User: How does a small helical protein hold a surface where exposed hydrophobic side chains lie among charged groups and a polar loop? My target is a type II toxin-antitoxin system HicA family toxin from the Patescibacteria group.

Target sequence: MGEYADVKRKKILRMLEWLKTQSGFSVDNGGDHQWVIRHIAWKRPFPISFKHEVMNKFILKELVGKIVATGVCTKEQFDEHLK

Starting minibinder, 94 residues: HRRRRLERQLRAFREALRKVREAVEAPPEELWRRALEVEAVLEKANKNLAGHFRDHMESLRASSAREFKEGLELYVRIIKEGIAYVERQLAALQ

Backbone model:
Amino acid sequence: MGEYADVKRKKILRMLEWLKTQSGFSVDNGGDHQWVIRHIAWKRPFPISFKHEVMNKFILKELVGKIVATGVCTKEQFDEHLK
Amino acid sequence: HRRRRLERQLRAFREALRKVREAVEAPPEELWRRALEVEAVLEKANKNLAGHFRDHMESLRASSAREFKEGLELYVRIIKEGIAYVERQLAALQ
């Protein structure tokens, strides 16, 4: 039990549709069952896998930190898009 | 038995951290083999995370050694999140 413990693929997909609209972000379908998230301030893209029904909470925690660091949203605003 | 389970998980996460850090420093020709070793240890800590790790590193097999190592470095940070989580769970037990 814990933050992001059971975030399923559908919720990730919905969050990515919102994230695409945020300043500096792009999200590409990278083939091989993954999304590739990019931001103009990031040195490297952040890939995430489609293959698994449940996204891993430790991966999500890292991703949230990188997204919030761009300033496009607060963590609280991000979490609203995972409901 | 919950404490023992968490202690085993913590040991596996710490071993995975050690191995992924070693892999970051390894010669290019060893990178894939070392990633498989990391996956095997990581599976003991969290099977779902090991699956995600495998997918990520497979996607980078055709990439440069630098890009592969950057993928491993991302997992240094992710594994640290796992360690911090299990340490918090252990601290919460009395």
């Amino acid at each position: 039990m814990g933050e992001y413990a059971d975030v399923k693929r559908k919720k990730i997909l919905r969050m990515l549709e919102w994230l695409k609209t945020q300043s500096g972000f792009s999200v590409d379908n990278g083939g091989d069952h993954q999304w590739v998230i990019r931001h103009i301030a990031w040195k490297r893209p952040f890939p995430i896998s489609f293959k698994h029904e449940v996204m891993n909470k430790f991966i999500l925690k890292e991703l949230v930190g990188k997204i919030v660091a761009t300033g496009v949203c607060t963590k609280e605003q991000f979490d609203e898009h995972l409901k | 038995h919950r404490r023992r389970r968490l202690e085993r998980q913590l040991r596996a996460f710490r071993e995975a951290l050690r191995k992924v850090r070693e892999a970051v420093e390894a010669p290019p020709e060893e990178l894939w083999r070392r990633a498989l070793e990391v996956e095997a240890v990581l599976e003991k800590a969290n099977k779902n995370l090991a699956g995600h790790f495998r997918d990520h590193m497979e996607s980078l097999r055709a990439s440069s050694a630098r890009e592969f190592k950057e993928g491993l470095e991302l997992y240094v940070r992710i594994i640290k999140e796992g360690i911090a989580y299990v340490e918090r769970q252990l601290a919460a037990l009395q």

Model: It has to cover the oily groups while finding partners for the polar ones it shields from water. This binder faces the target mainly with helices 3 and 4. All structures and binding effects here are computed predictions, plausible but unmeasured. Each step edits the parent, the best design so far, and is compared with it.

User: Is H52I something I'd regret ordering, binding-wise?

Model: Probably; predicted binding gets far worse. Binder H52, in helix 3, rests against target H52, M55 and I59 and hydrogen-bonds to the target's V54 backbone. Isoleucine loses that bond and the M55 contact, and binder N48 and D55 lose hydrogen bonds too. The histidine seems to organize a polar network.

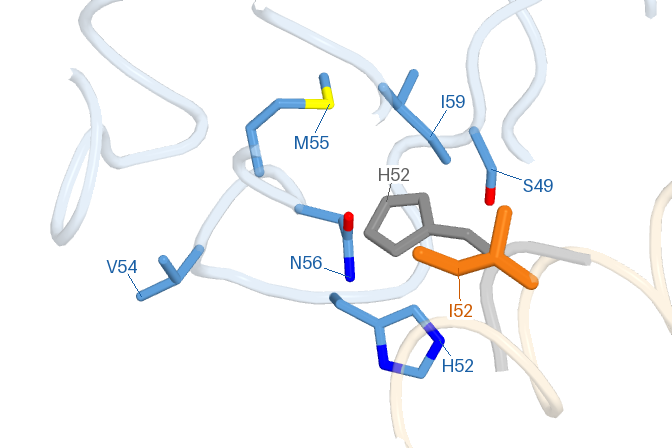
H52I near target H52, V54, M55 and I59, with the old side chain gray, the new one orange and target residues blue. The close-ups each come from a single predicted structure, whose polar contacts are dashed; some don't hold up in repeat predictions, and the text doesn't count them.

User: If the E81H variant were made, would it lose grip on the target?

Model: No, its predicted grip tightens, and E81H enters the parent. In helix 4, the glutamate touches target F58 but sits near the similarly negative target E62. Histidine keeps F58, adds packing against target K61 and E62, and hydrogen-bonds to E62, plausibly turning repulsion into attraction.

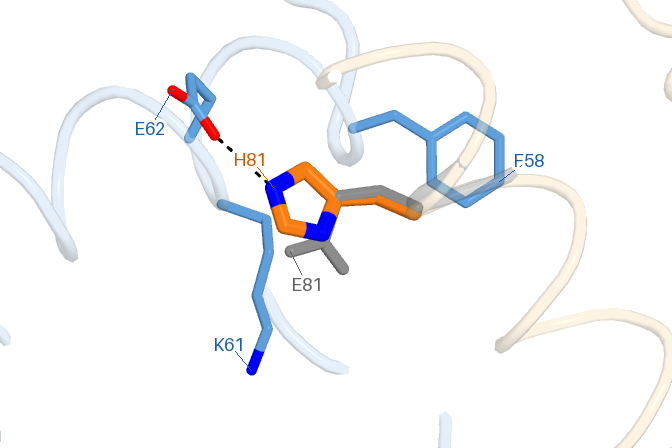
E81H with target F58, K61 and E62.

User: Predict the consequence of D55N with H81Q for target engagement.

Model: Weaker engagement is expected. In helix 3, asparagine keeps the aspartate's hydrogen bond to target S49 but loses the one to target H52 and the salt bridge to target K51. Binder Q81 still bonds to target E62 but no longer packs against it. Either edit could be responsible.

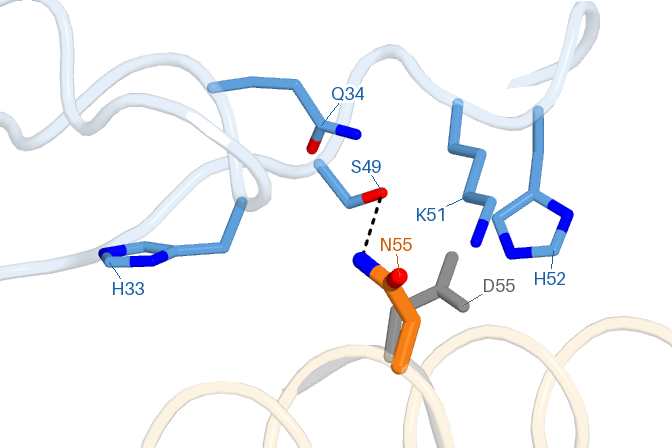
D55N with target S49, K51 and H52.

User: Rate N48D with Y75H as positive, negative or null for affinity.

Model: Negative, by prediction. In helix 3, binder D48 keeps the hydrogen bond to target N56 but trades the target's V54 backbone for its H52, perhaps because aspartate lacks asparagine's donor group. Binder H52 loses its V54 bond too. In helix 4, Y75H removes a glancing contact with target I59, so the blame is uncertain.

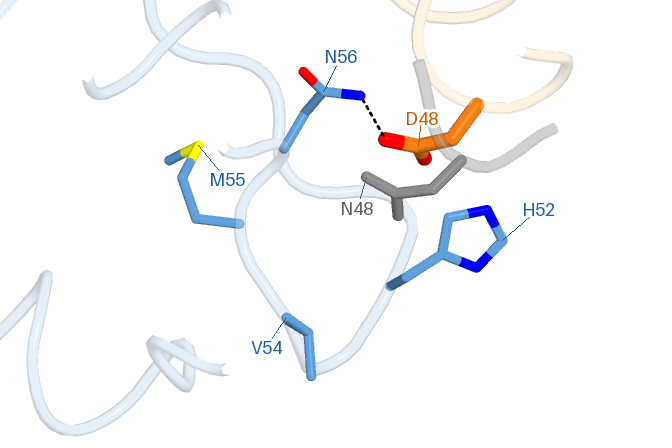
N48D with target H52, V54 and N56.

User: Tell me whether the G82P variant gains or loses affinity.

Model: It loses predicted affinity. Proline presses on target F58, which glycine only grazes, but binder F13 loses F58 and binder Y85 lets go of target K57. Lacking a backbone NH, proline may distort helix 4.

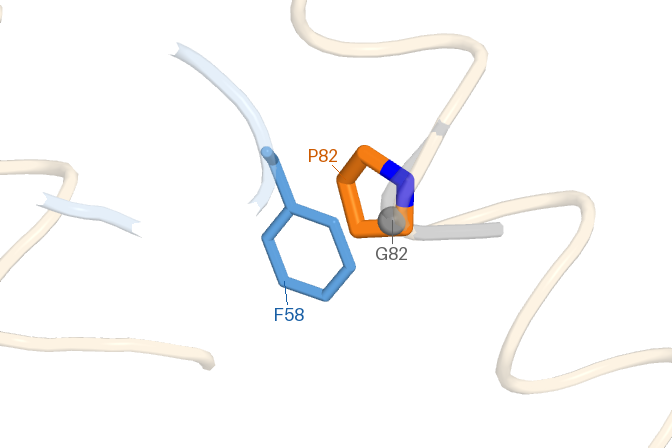
G82P with target F58.

User: Would I regret ordering N46D with H56L?

Model: No, predicted binding improves, and both join E81H in the parent. Binder loop residue 46 still hydrogen-bonds to target N56, and residue 56 in helix 3 still meets target P47, which binder L74 now touches too. Leucine may better suit that nonpolar ring, or aspartate may accept a stronger bond; their contributions can't be separated.

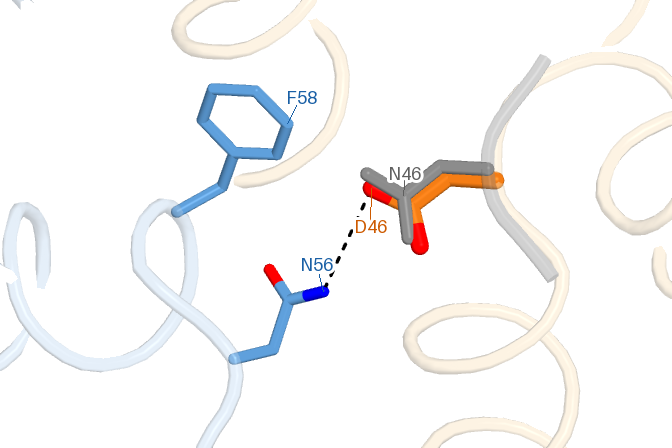
N46D with target N56 and F58.

User: Would an I78L variant lose its grip?

Model: Yes, its modelled grip loosens. From helix 4, isoleucine fits against target F58, I59 and E62, while leucine misses F58. The hydrogen bond from binder S59 to target Q34 also goes. Since the two side chains are the same size, the branching seems to matter.

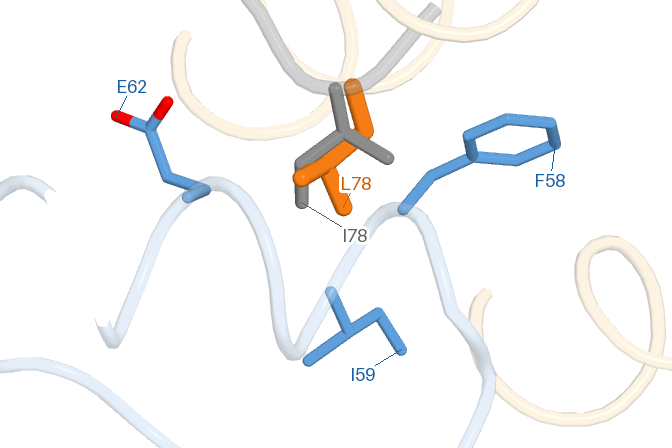
I78L with target F58, I59 and E62.

User: What do you predict R77K does to engagement?

Model: Probably little: predicted engagement is about the same, and the parent keeps arginine. Lysine still lies against target E62 from helix 4 but loses the salt bridge. That bridge may be worth little, or a new bond from binder D55's backbone to target Q34 may compensate.

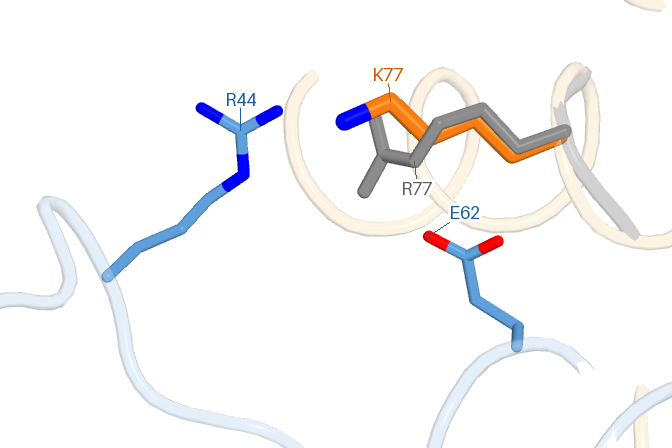
R77K with target R44 and E62.

User: Is L49Q positive, negative or null for affinity?

Model: Strongly negative, in the prediction. Binder L49, in helix 3, nestles against target N56 and I59. With glutamine, the binder can't be placed reliably, so there are no new contacts to read. A polar amide presumably fits poorly where leucine covers a hydrophobic side chain.

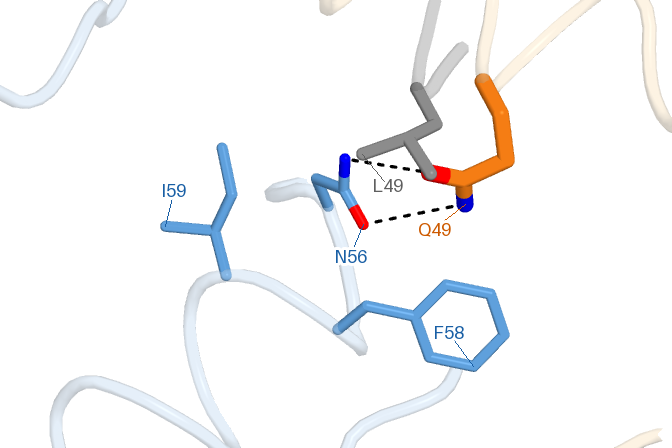
L49Q with target N56, F58 and I59.

User: Does H52S with Y85V gain or lose affinity?

Model: It is predicted to lose affinity. Serine only brushes target H52 and I59, giving up target M55 and the V54 backbone bond. In helix 4, valine keeps target F58 and adds K61, but lacks tyrosine's contact with target M1 and hydrogen bond to K57. Either shortened side chain could explain the loss.

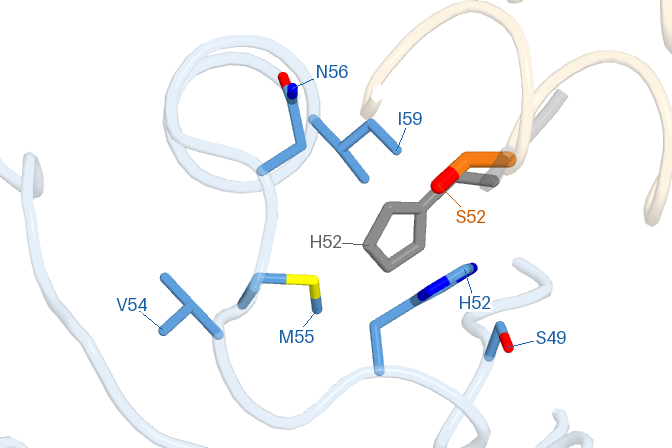
H52S with target H52, V54, M55 and I59.

User: Binding-wise, would I regret E67R?

Model: Not really; predicted binding is about unchanged, and the parent stays. Neither side chain at this helix 4 position makes lasting contact with the target, which probably explains why reversing the charge is tolerated.

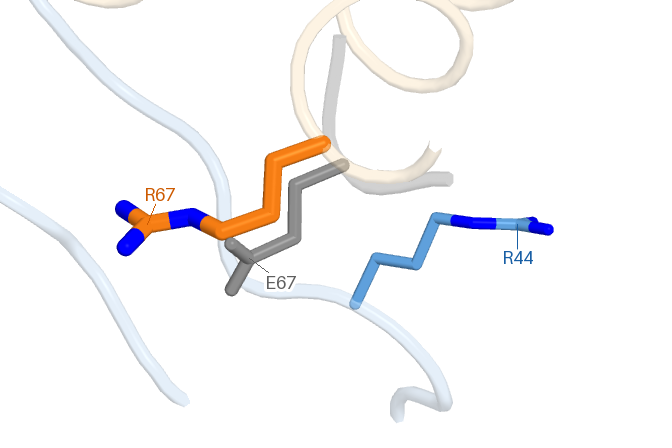
E67R with target R44.

User: If R66W were made, would it lose grip?

Model: No, its computed grip stays about the same, and the edit isn't kept. Binder R66, in helix 4, sits near the likewise positive target R44. Tryptophan removes that pairing but hardly reaches R44, suggesting that the repulsion costs little.

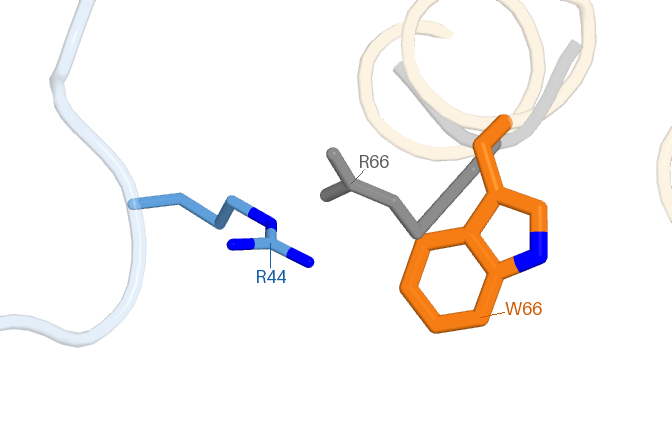
R66W with target R44.

User: Predict how S59G affects target engagement.

Model: No real change is expected, so serine stays. Glycine in helix 3 drops the side-chain hydrogen bond to target Q34, while binder D55's backbone picks up a bond to Q34, possibly an even trade.

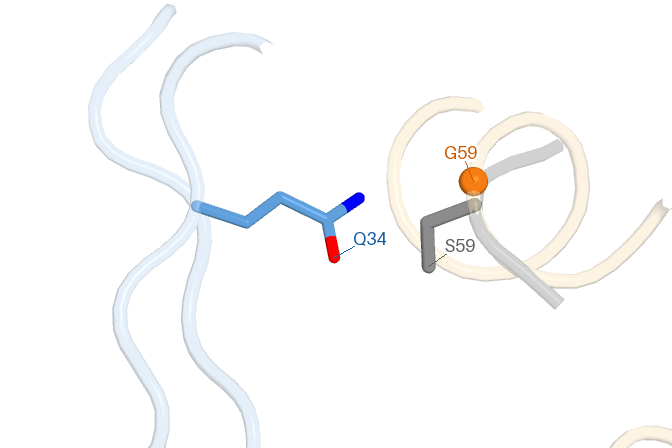
S59G with target Q34.

User: How would you rate F13L with D46H for affinity?

Model: Most likely negative, as modelled. From helix 1, leucine fails to hold target F58 as phenylalanine does. In the binder's loop, histidine touches F58 but gives up aspartate's hydrogen bond to target N56. Either loss, or both, may matter.

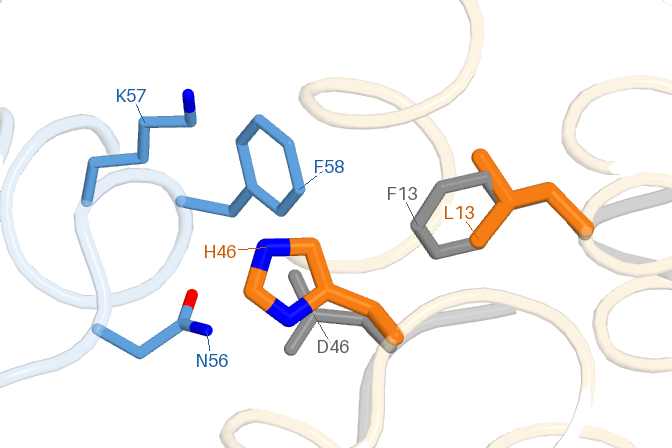
D46H and F13L with target N56, K57 and F58.

User: Tell me whether L49N with H52F gains or loses affinity.

Model: It loses a great deal of predicted affinity. The parent's two helix 3 residues both touch target I59 and hold the nearby loop, whereas the variant has no dependable bound arrangement. That agrees with the single edits at these positions, though neither new residue is tested alone.

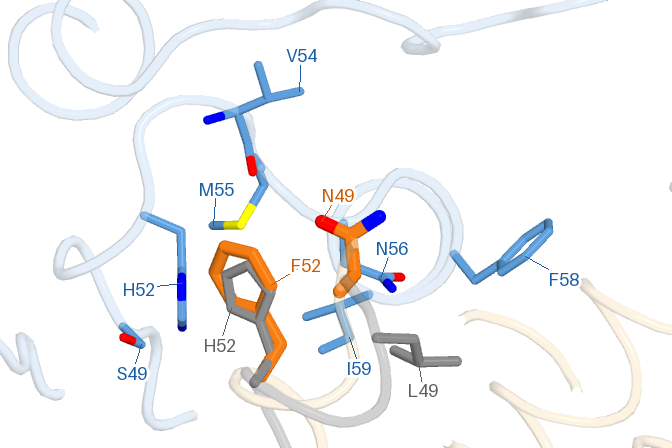
H52F and L49N with target H52, V54, N56 and I59.

User: Is D46P an order I'd regret?

Model: Probably; computed binding gets worse. Proline can't reproduce the aspartate's hydrogen bond to target N56 and finds no stable contact of its own. Binder K47's backbone bonds to N56 instead, apparently not enough, and proline may also constrain the binder's loop.

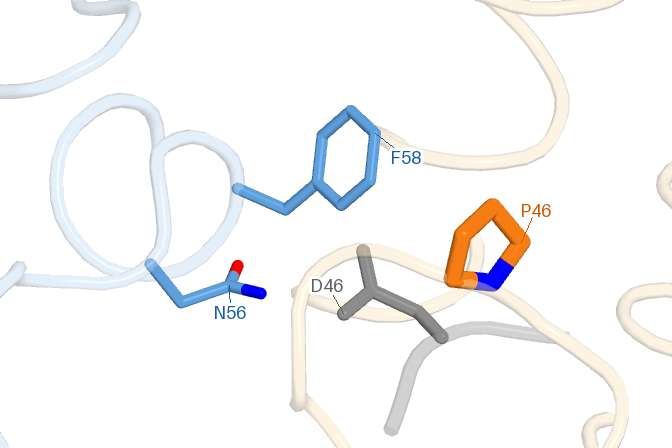
D46P with target N56 and F58.

User: Would R66Y with H81M lose grip on the target?

Model: Yes, its grip is expected to loosen. In helix 4, tyrosine removes the like charge near target R44 but makes no lasting contact. Methionine still meets target F58, K61 and E62, without histidine's hydrogen bond to E62, and binder R88 again nears the positive K61. The tolerance of R66W points toward H81M without proving it.

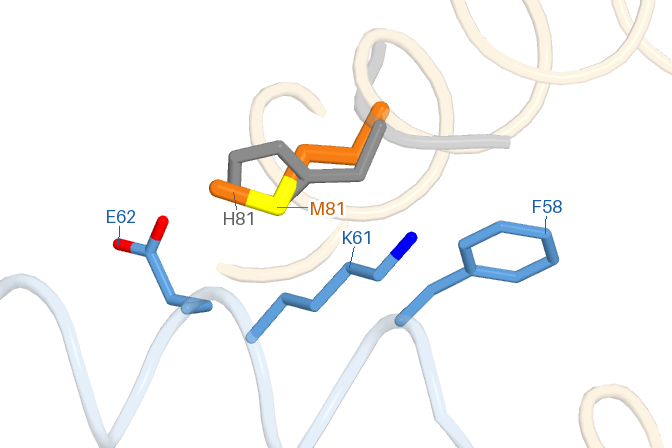
H81M with target F58, K61 and E62.

User: What consequence do you predict for L49V with R88P?

Model: Weaker engagement is the prediction. Valine retains leucine's contacts with target N56 and I59, though it is smaller. Proline in helix 4 loses arginine's contact with target M1, and binder Y85 loses its hydrogen bond to target K57. Looser packing or a disturbed helix could each be the cause.

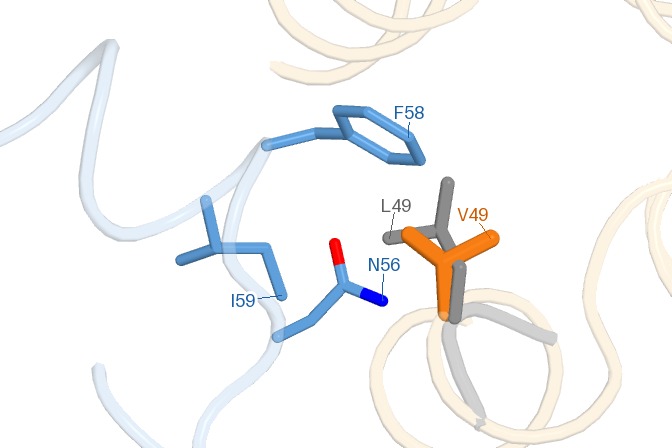
L49V with target N56, F58 and I59.

User: Which design comes out best, and what does this target want?

Model: The parent carrying N46D, H56L and E81H is best. It is predicted to bind far better than the start, with a confidently modelled interface.

Its sequence: HRRRRLERQLRAFREALRKVREAVEAPPEELWRRALEVEAVLEKADKNLAGHFRDLMESLRASSAREFKEGLELYVRIIKHGIAYVERQLAALQ

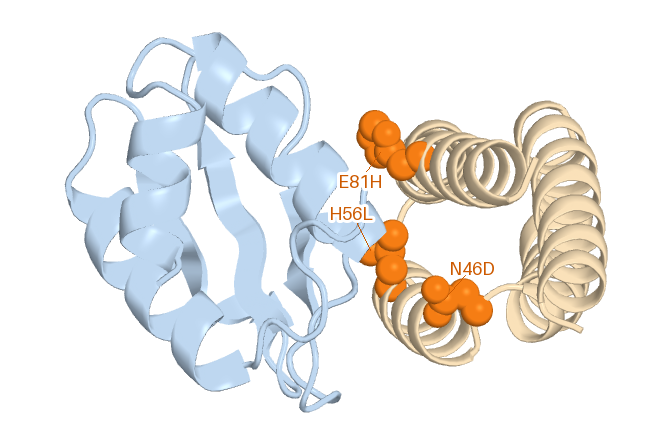
The final complex, with the target pale blue, the binder pale orange and the N46D, H56L and E81H side chains as orange spheres.

The predictions favor closely fitted hydrophobic cover over target F58 and I59, supplied by binder L49 and I78 and flanked by the aromatic F13 and Y85. Binder L56 and L74 add nonpolar contact at target P47.

Along the target's loop from S49 to N56, they favor specific polar partners. Binder H52 both packs and bonds to the backbone, supported by an amide at 48 and carboxylates at 46 and 55. Beside target E62, they prefer histidine at binder position 81 to a negative charge. Single edits support the choices at binder 49, 52, 78 and 81, while those at 13, 48, 55, 56 and 85 rest on paired edits.

They are largely indifferent to the edits tried alone at binder 59, 66, 67 and 77. They disfavor polar side chains at 49, replacing the histidine at 52, changing the branching at 78, and proline in the contact loop or helix 4.